Scientist: How does a small binder cover a patch of greasy side chains when so many carboxylates lie beside it? Burying hydrocarbon is favorable, but stripping water from a charge is costly. That is the problem at this helical site on a MazG-like nucleotide pyrophosphohydrolase family protein from Streptomycetaceae.

The target sequence is: MSGRTWQDLRERLHDLSDLGDEMHADMEWGQARLLFAITATMAADACQLARDLETELLNLAAENGVPLPPLDLGGGS

The starting design, a 68-residue minibinder, is: SIEEIKPILREWIASFAERGKKSFLKRFIAALEAMAENPEFIKSLGVTKEEFKALVEELAREVERELQ

Folding the sequences together gives this model.
Amino acid sequence: MSGRTWQDLRERLHDLSDLGDEMHADMEWGQARLLFAITATMAADACQLARDLETELLNLAAENGVPLPPLDLGGGS
Amino acid sequence: SIEEIKPILREWIASFAERGKKSFLKRFIAALEAMAENPEFIKSLGVTKEEFKALVEELAREVERELQ
């Protein structure tokens, strides 16, 4: 298993798309509830990985003395 | 109930296995394992944590067979 990388994040996004393919208007309420809960759980994992990757990038920038723009990228930091 | 949940999850697993979605099935099982540790989710299902964890272990074994 590869470590945490952007490729891992891309794969998780693909898995969420596969879950989306199971969604349809005729789902029973119980099925839909369960599917939404699974989706939320897998989405939270992907979100956390994305945040971890951002943190790793910021840590690398700090280690190398590279200034990064603040979170408000539209403000021209 | 657990008996209502089991066939739903098995049907999805079988569908994804038939489509060759091996890496997805591993993450699907991992998501179920994480849901077992969410007390709000378990309470909302009306099952015990032990019942849900036992089901997930059973499904994980089924997924391992599909991956071989």
């Amino acid at each position: 298993m590869s470590g945490r990388t952007w490729q891992d994040l891309r794969e998780r996004l693909h898995d969420l798309s596969d879950l989306g393919d199971e969604m349809h208007a005729d789902m029973e309420w119980g099925q839909a509830r369960l599917l939404f809960a699974i989706t939320a759980t897998m989405a939270a994992d992907a979100c956390q990985l994305a945040r971890d990757l951002e943190t790793e990038l910021l840590n690398l920038a700090a280690e190398n003395g590279v200034p990064l723009p603040p979170l408000d990228l539209g403000g021209g930091s | 109930s657990i008996e209502e949940i089991k066939p739903i999850l098995r049907e999805w697993i079988a569908s994804f296995a038939e489509r060759g979605k091996k890496s997805f099935l591993k993450r699907f099982i991992a998501a179920l394992e994480a849901m077992a540790e969410n007390p709000e989710f378990i309470k909302s299902l009306g099952v015990t944590k032990e019942e849900f964890k036992a089901l997930v272990e059973e499904l994980a074994r089924e997924v391992e067979r599909e991956l071989q």

Colleague: All structures and binding effects here come from a prediction model, with none measured in a laboratory. Each variant is built on the best design so far, the incumbent, and compared with it.

Scientist: The binder's Lys21, in the loop after helix 1, lies against target Asp18 and forms a salt bridge with it. What does K21Y do?

Colleague: The variant ranks lower, and the model cannot place it with confidence. A bulky aromatic ring may fit poorly beside this acidic surface.

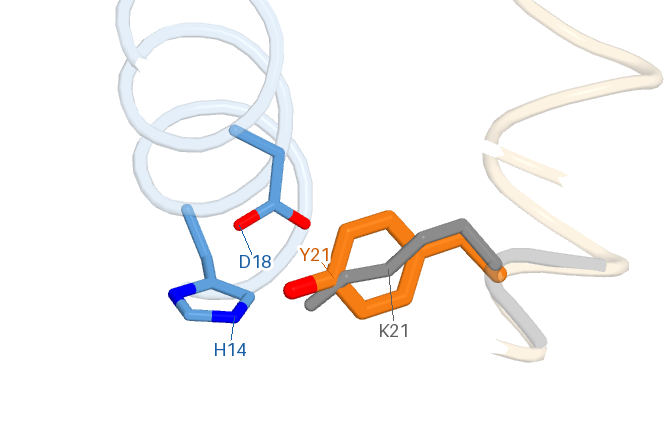
K21Y is shown near target His14 and Asp18, with the old side chain gray, the new one orange and target residues blue. Throughout, dashed lines are the polar contacts of just the one model drawn; the description keeps to bonds found in a majority of the models.

Scientist: Binder Ser44, in helix 3, hydrogen-bonds to target Arg33 through both backbone and side chain. What about S44D?

Colleague: The ranking is about level, so serine stays. Aspartate makes a salt bridge with that arginine, apparently an even trade for the hydrogen bonds.

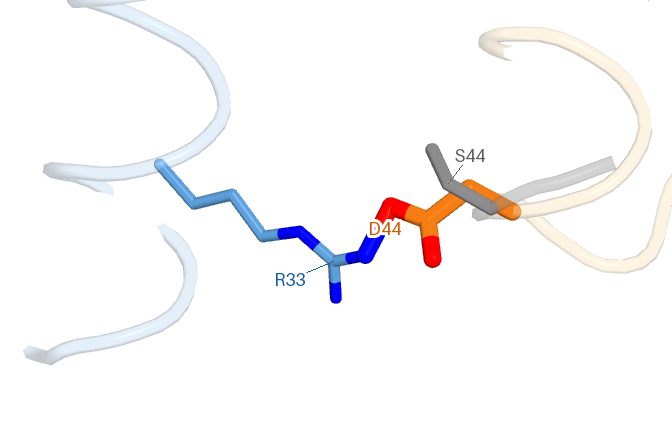
S44D is shown beside target Arg33.

Scientist: K21A/L32V shortens both the lysine at target Asp18 and the helix 2 leucine resting on target Ile38. How does it fare?

Colleague: It is less likely to bind, by the model, and has no reliable placement. Valine may not reach as far as the packing requires, but either substitution could be responsible.

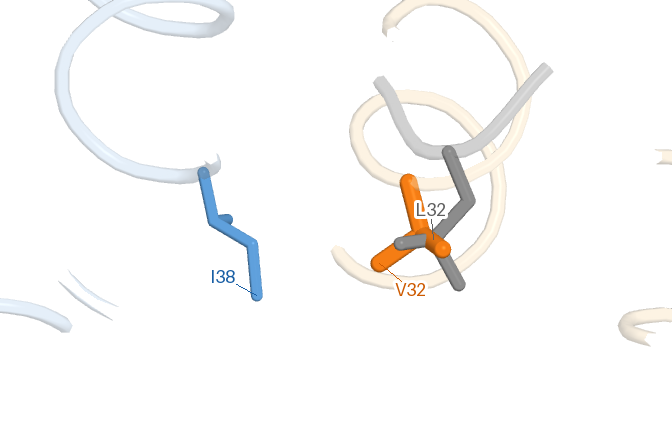
L32V is shown with target Ile38.

Scientist: And K21D, which reverses the charge of the residue paired with target Asp18?

Colleague: It ranks about the same and is not kept. The aspartate sits near a like charge, and binder Phe16 also loses contact with target Asp18. The salt bridge therefore seems dispensable, and its loss alone cannot explain the tyrosine result.

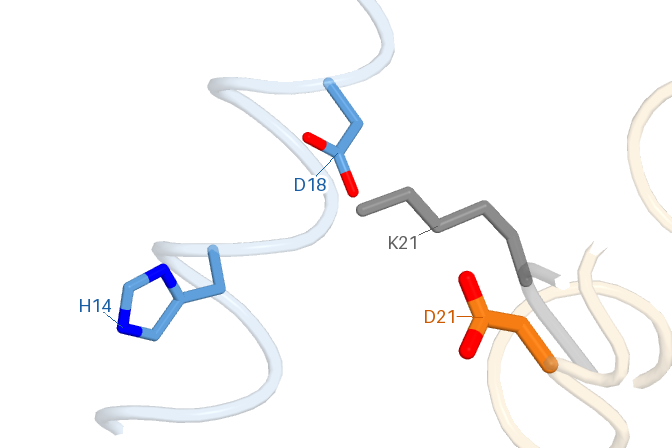
K21D is shown near target His14 and Asp18.

Scientist: Binder Met35, in helix 2, nestles among target Ala37, Ile38 and Thr41. What happens with M35W?

Colleague: That ranks lower, with no dependable bound arrangement. Methionine can bend to follow a surface, whereas a large, rigid indole probably cannot fit the same space.

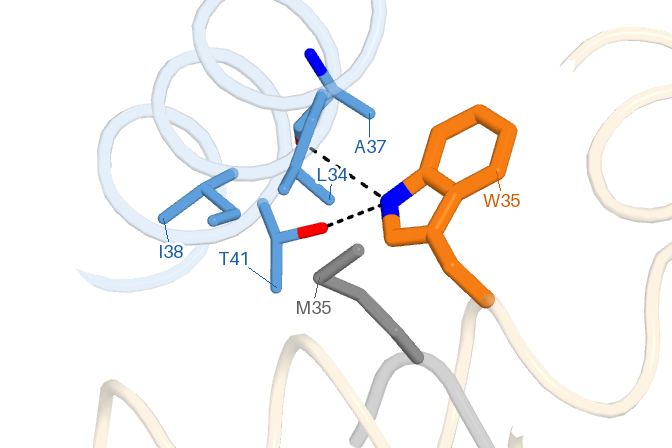
M35W is shown with target Leu34, Ala37, Ile38 and Thr41.

Scientist: Phe28, on the same binder helix, also touches target Ile38. Does F28Y change anything?

Colleague: The rank hardly moves, and phenylalanine stays. Tyrosine keeps the contact, suggesting that the ring does the packing and the hydroxyl adds little.

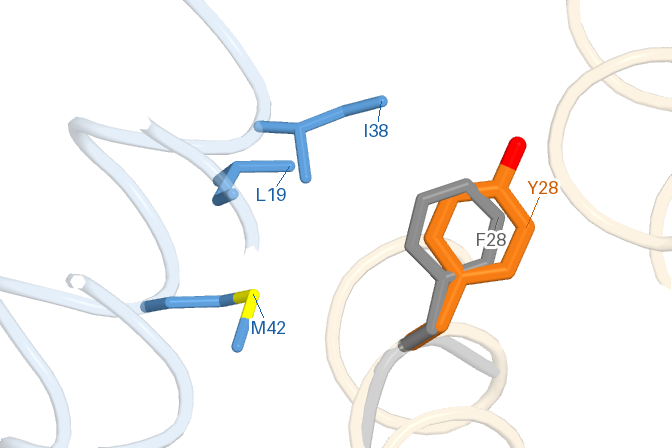
F28Y is shown with target Leu19, Ile38 and Met42.

Scientist: L32S puts a small polar residue where the binder's leucine meets target Ile38. What follows?

Colleague: The variant is far less likely to bind, by the model, which finds no convincing complex. Serine probably leaves a gap in the hydrophobic face and may weaken the helix too. That would fit the earlier valine variant, though it carried another substitution.

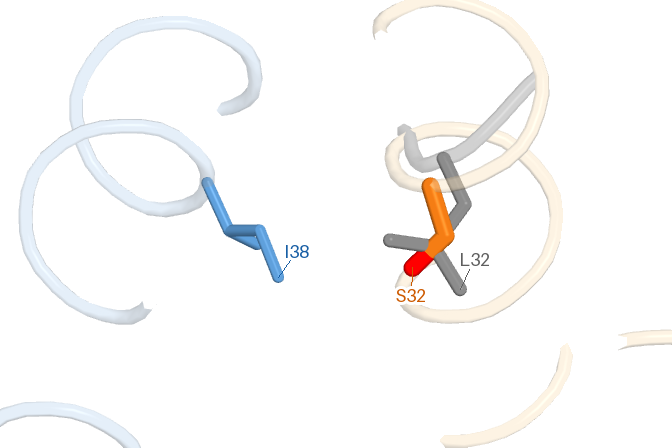
L32S is shown beside target Ile38.

Scientist: In binder helix 1, Leu9 touches target Leu34, and Arg19 forms a salt bridge with target Glu22. What about L9E/R19F?

Colleague: It ranks far lower, and its position on the target is uncertain. One substitution puts charge against hydrocarbon, while the other takes away a carboxylate's partner. Both are plausible costs, but this variant cannot separate them.

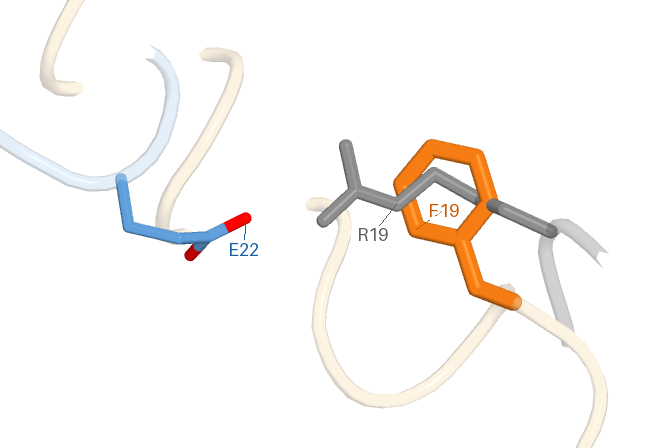
R19F is shown near target Glu22, with the variant laid onto the earlier design's pose.

Scientist: In helix 2, binder Arg27 pairs with target Glu11 and Asp15 while lying against the like-charged Arg12. Binder Ala31 touches target Thr41 and Met42. How does R27M/A31R do?

Colleague: Lower again, so the starting design remains the incumbent. No trustworthy pose emerges. Methionine cannot make the salt bridges, and arginine may crowd the space that alanine occupied, but the share of each is unknown.

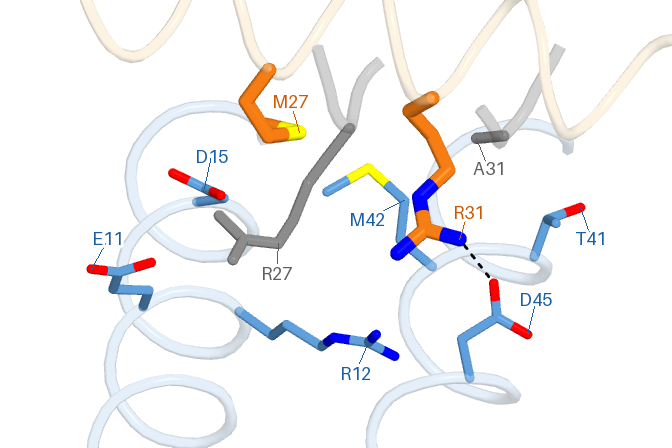
R27M/A31R is shown with target Glu11, Arg12, Asp15, Thr41, Met42 and Asp45.

Scientist: Further along that helix, binder Ala34 only grazes target Thr41. What does A34K do?

Colleague: It is more likely to bind, by the model, and becomes the incumbent. Lysine lies along target Thr41 and Asp45 and forms a salt bridge with the aspartate. Its length probably lets it use an acidic partner beyond alanine's reach.

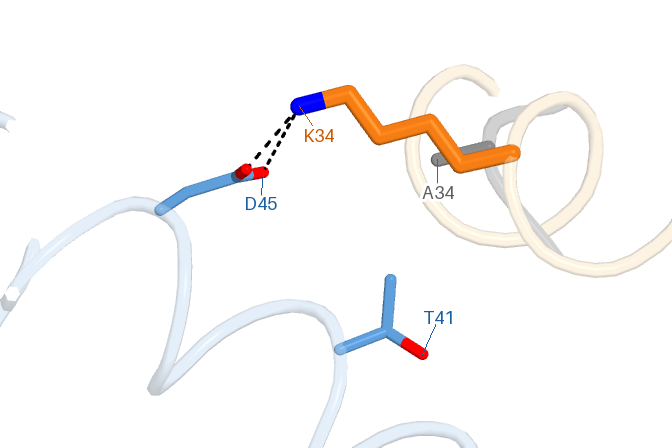
A34K is shown with target Thr41 and Asp45.

Scientist: With that lysine carried forward, consider I8S/M35H. Binder Ile8, in helix 1, contacts target Gln31 and Leu34, and binder Met35 contacts target Ala37, Ile38 and Thr41.

Colleague: This ranks lower. Serine only brushes target Gln31. Histidine packs against target Ala37 and Thr41, hydrogen-bonding to the alanine's backbone and to the threonine, but both it and binder Trp12 are now off target Ile38. The new hydrogen bonds seem not to repay the hydrophobic packing lost across the variant.

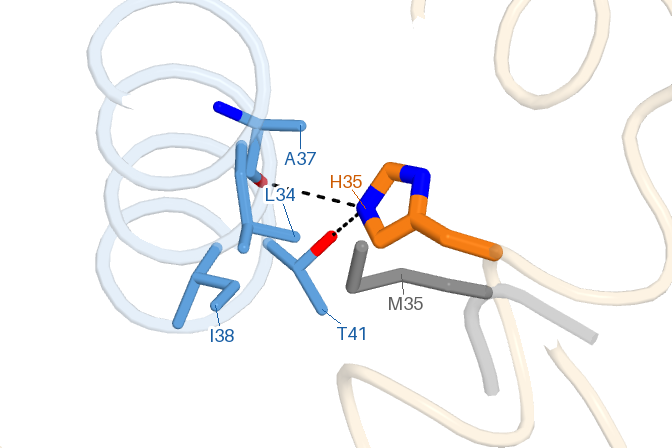
M35H is shown with target Leu34, Ala37, Ile38 and Thr41.

Scientist: In the incumbent, Arg27 leans on target Asp15 and forms a salt bridge with it. What about R27Q?

Colleague: The model makes it less likely to bind. Glutamine only skims target Arg12, Asp15 and Met42. Being polar is apparently not enough here, without arginine's reach or charge.

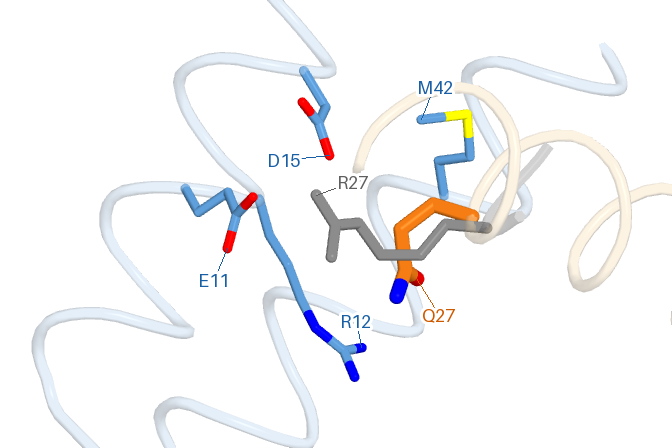
R27Q is shown with target Glu11, Arg12, Asp15 and Met42.

Scientist: And R27V, replacing that same partner of target Asp15 with a short, branched side chain?

Colleague: It ranks far lower, and the model cannot settle on a complex. Valine lacks the charge, as glutamine does, but is also shorter, nonpolar and less suited to a helix, which may explain the larger drop.

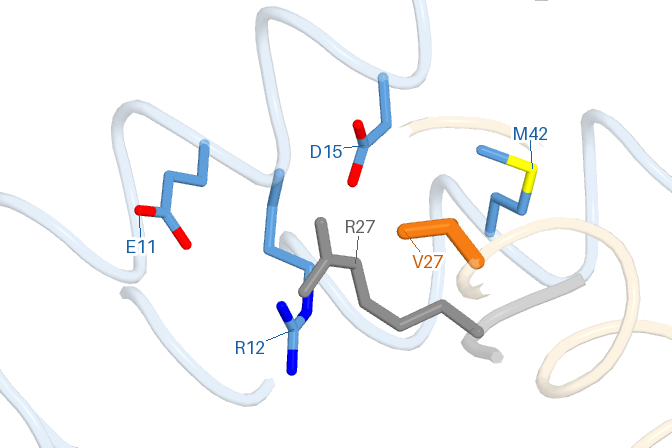
R27V is shown with target Glu11, Arg12, Asp15 and Met42.

Scientist: K21Q/S44Q changes the loop lysine paired with target Asp18 and the serine hydrogen-bonded to target Arg33. Where does it land?

Colleague: Below the incumbent. Binder Gln21 still touches target Asp18 and hydrogen-bonds to it, but binder Gln44 scarcely reaches target Arg33. Binder Phe41 gains a contact with target Leu34. Since aspartate was tolerated in the loop, the lost bonds to the arginine are a reasonable suspect, though neither substitution is isolated.

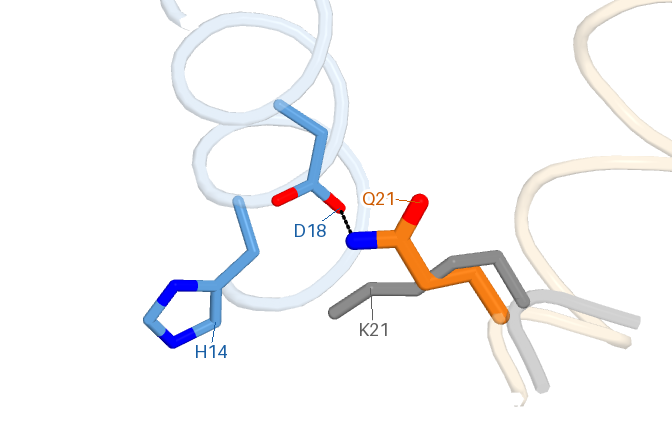
K21Q is shown near target His14 and Asp18.

Scientist: Binder Phe24, early in helix 2, sits against target Asp15, Leu19 and Met42. What does F24L do?

Colleague: It ranks far higher and takes over as incumbent. Leucine keeps those contacts and adds target Asp18. Elsewhere, binder Ser15 gains a hydrogen bond to target Glu22, binder Phe16 reaches target Leu19, and binder Ser23 meets target Glu11, although binder Ala31 leaves target Met42. The smaller hydrophobic side chain may let the surrounding helices seat more snugly.

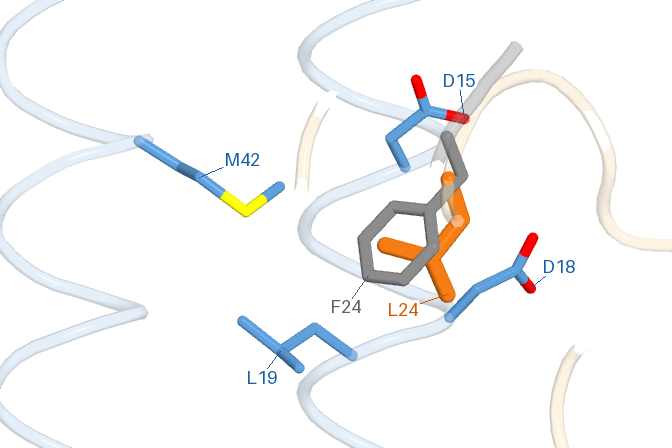
F24L is shown with target Asp15, Asp18, Leu19 and Met42.

Scientist: On that background, what about W12Q/E66I? Binder Trp12, in helix 1, spans target Glu22, Gln31, Leu34, Leu35 and Ile38, while binder Glu66, in helix 4, has no lasting target contact.

Colleague: The rank is essentially unchanged, and neither substitution is kept. Glutamine hydrogen-bonds to target Glu22 and touches target Leu35, the isoleucine makes no consistent contact, and binder Phe28 loses touch with target Leu19. The tryptophan may contribute less than its broad footprint suggests.

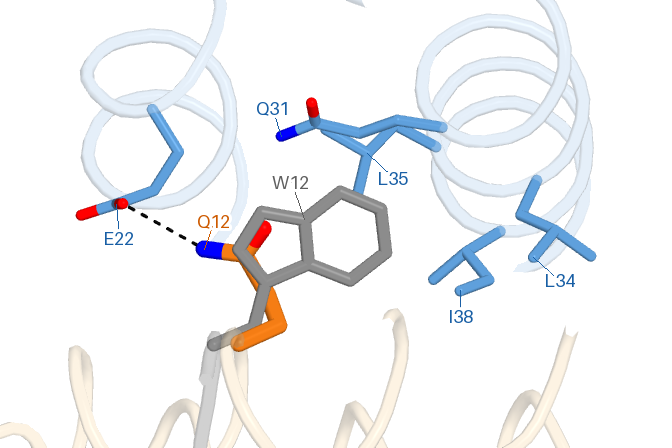
W12Q is shown with target Glu22, Gln31, Leu34, Leu35 and Ile38.

Scientist: W12F/A31T changes that same broadly packed tryptophan, along with the helix 2 alanine touching target Thr41. What is the result?

Colleague: The variant is more likely to bind, by the model, and both substitutions are kept. Phenylalanine touches target Glu22 and Leu35, and threonine stays on target Thr41. Binder Ile8 now reaches target Gly30, binder Arg19 hydrogen-bonds to the backbone of target Asp18, and binder Arg27 meets target Met42. A smaller ring may again help its neighbors settle, but the threonine could equally deserve the credit.

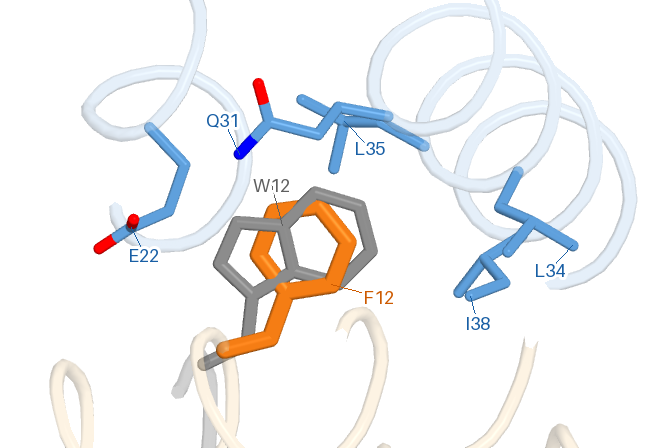
W12F is shown with target Glu22, Gln31, Leu34, Leu35 and Ile38.

Scientist: Which design is best overall?

Colleague: The one carrying W12F/F24L/A31T/A34K, which ranks far higher than the start and has a confidently predicted interface.

Its sequence is: SIEEIKPILREFIASFAERGKKSLLKRFIATLEKMAENPEFIKSLGVTKEEFKALVEELAREVERELQ

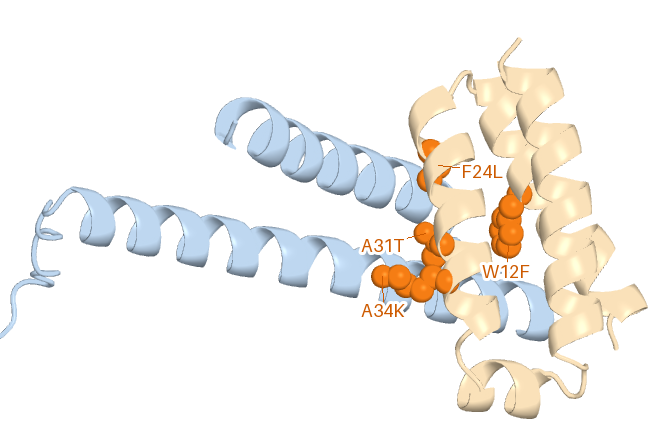
The whole final complex is shown with the target pale blue, the binder pale orange and the side chains that differ from the start as orange spheres.

Scientist: So what does this target want from a binder?

Colleague: The predictions favor a hydrophobic center with carefully sized side chains. Binder Phe28, Leu32 and Met35 gather around target Ile38, binder Ile8 and Phe12 cover target Leu34 and Leu35, and binder Phe16 and Leu24 meet target Leu19. Leucine over phenylalanine at binder position 24 is the clearest gain.

Around that center, they favor long, positive side chains that reach the acids, especially binder Arg27 at target Asp8, Glu11 and Asp15, and binder Lys34 at target Asp45. Binder Arg19 also pairs with target Asp21 and Glu22, though its contribution is never isolated. At binder position 44, serine or aspartate can engage target Arg33.

On the binder, the predictions argue against serine at 32, tryptophan at 35, tyrosine at 21, and glutamine or valine at 27. They also suggest that salt bridges differ in value: position 21 tolerates a reversed charge, whereas every variant that gives up Arg27 ranks lower.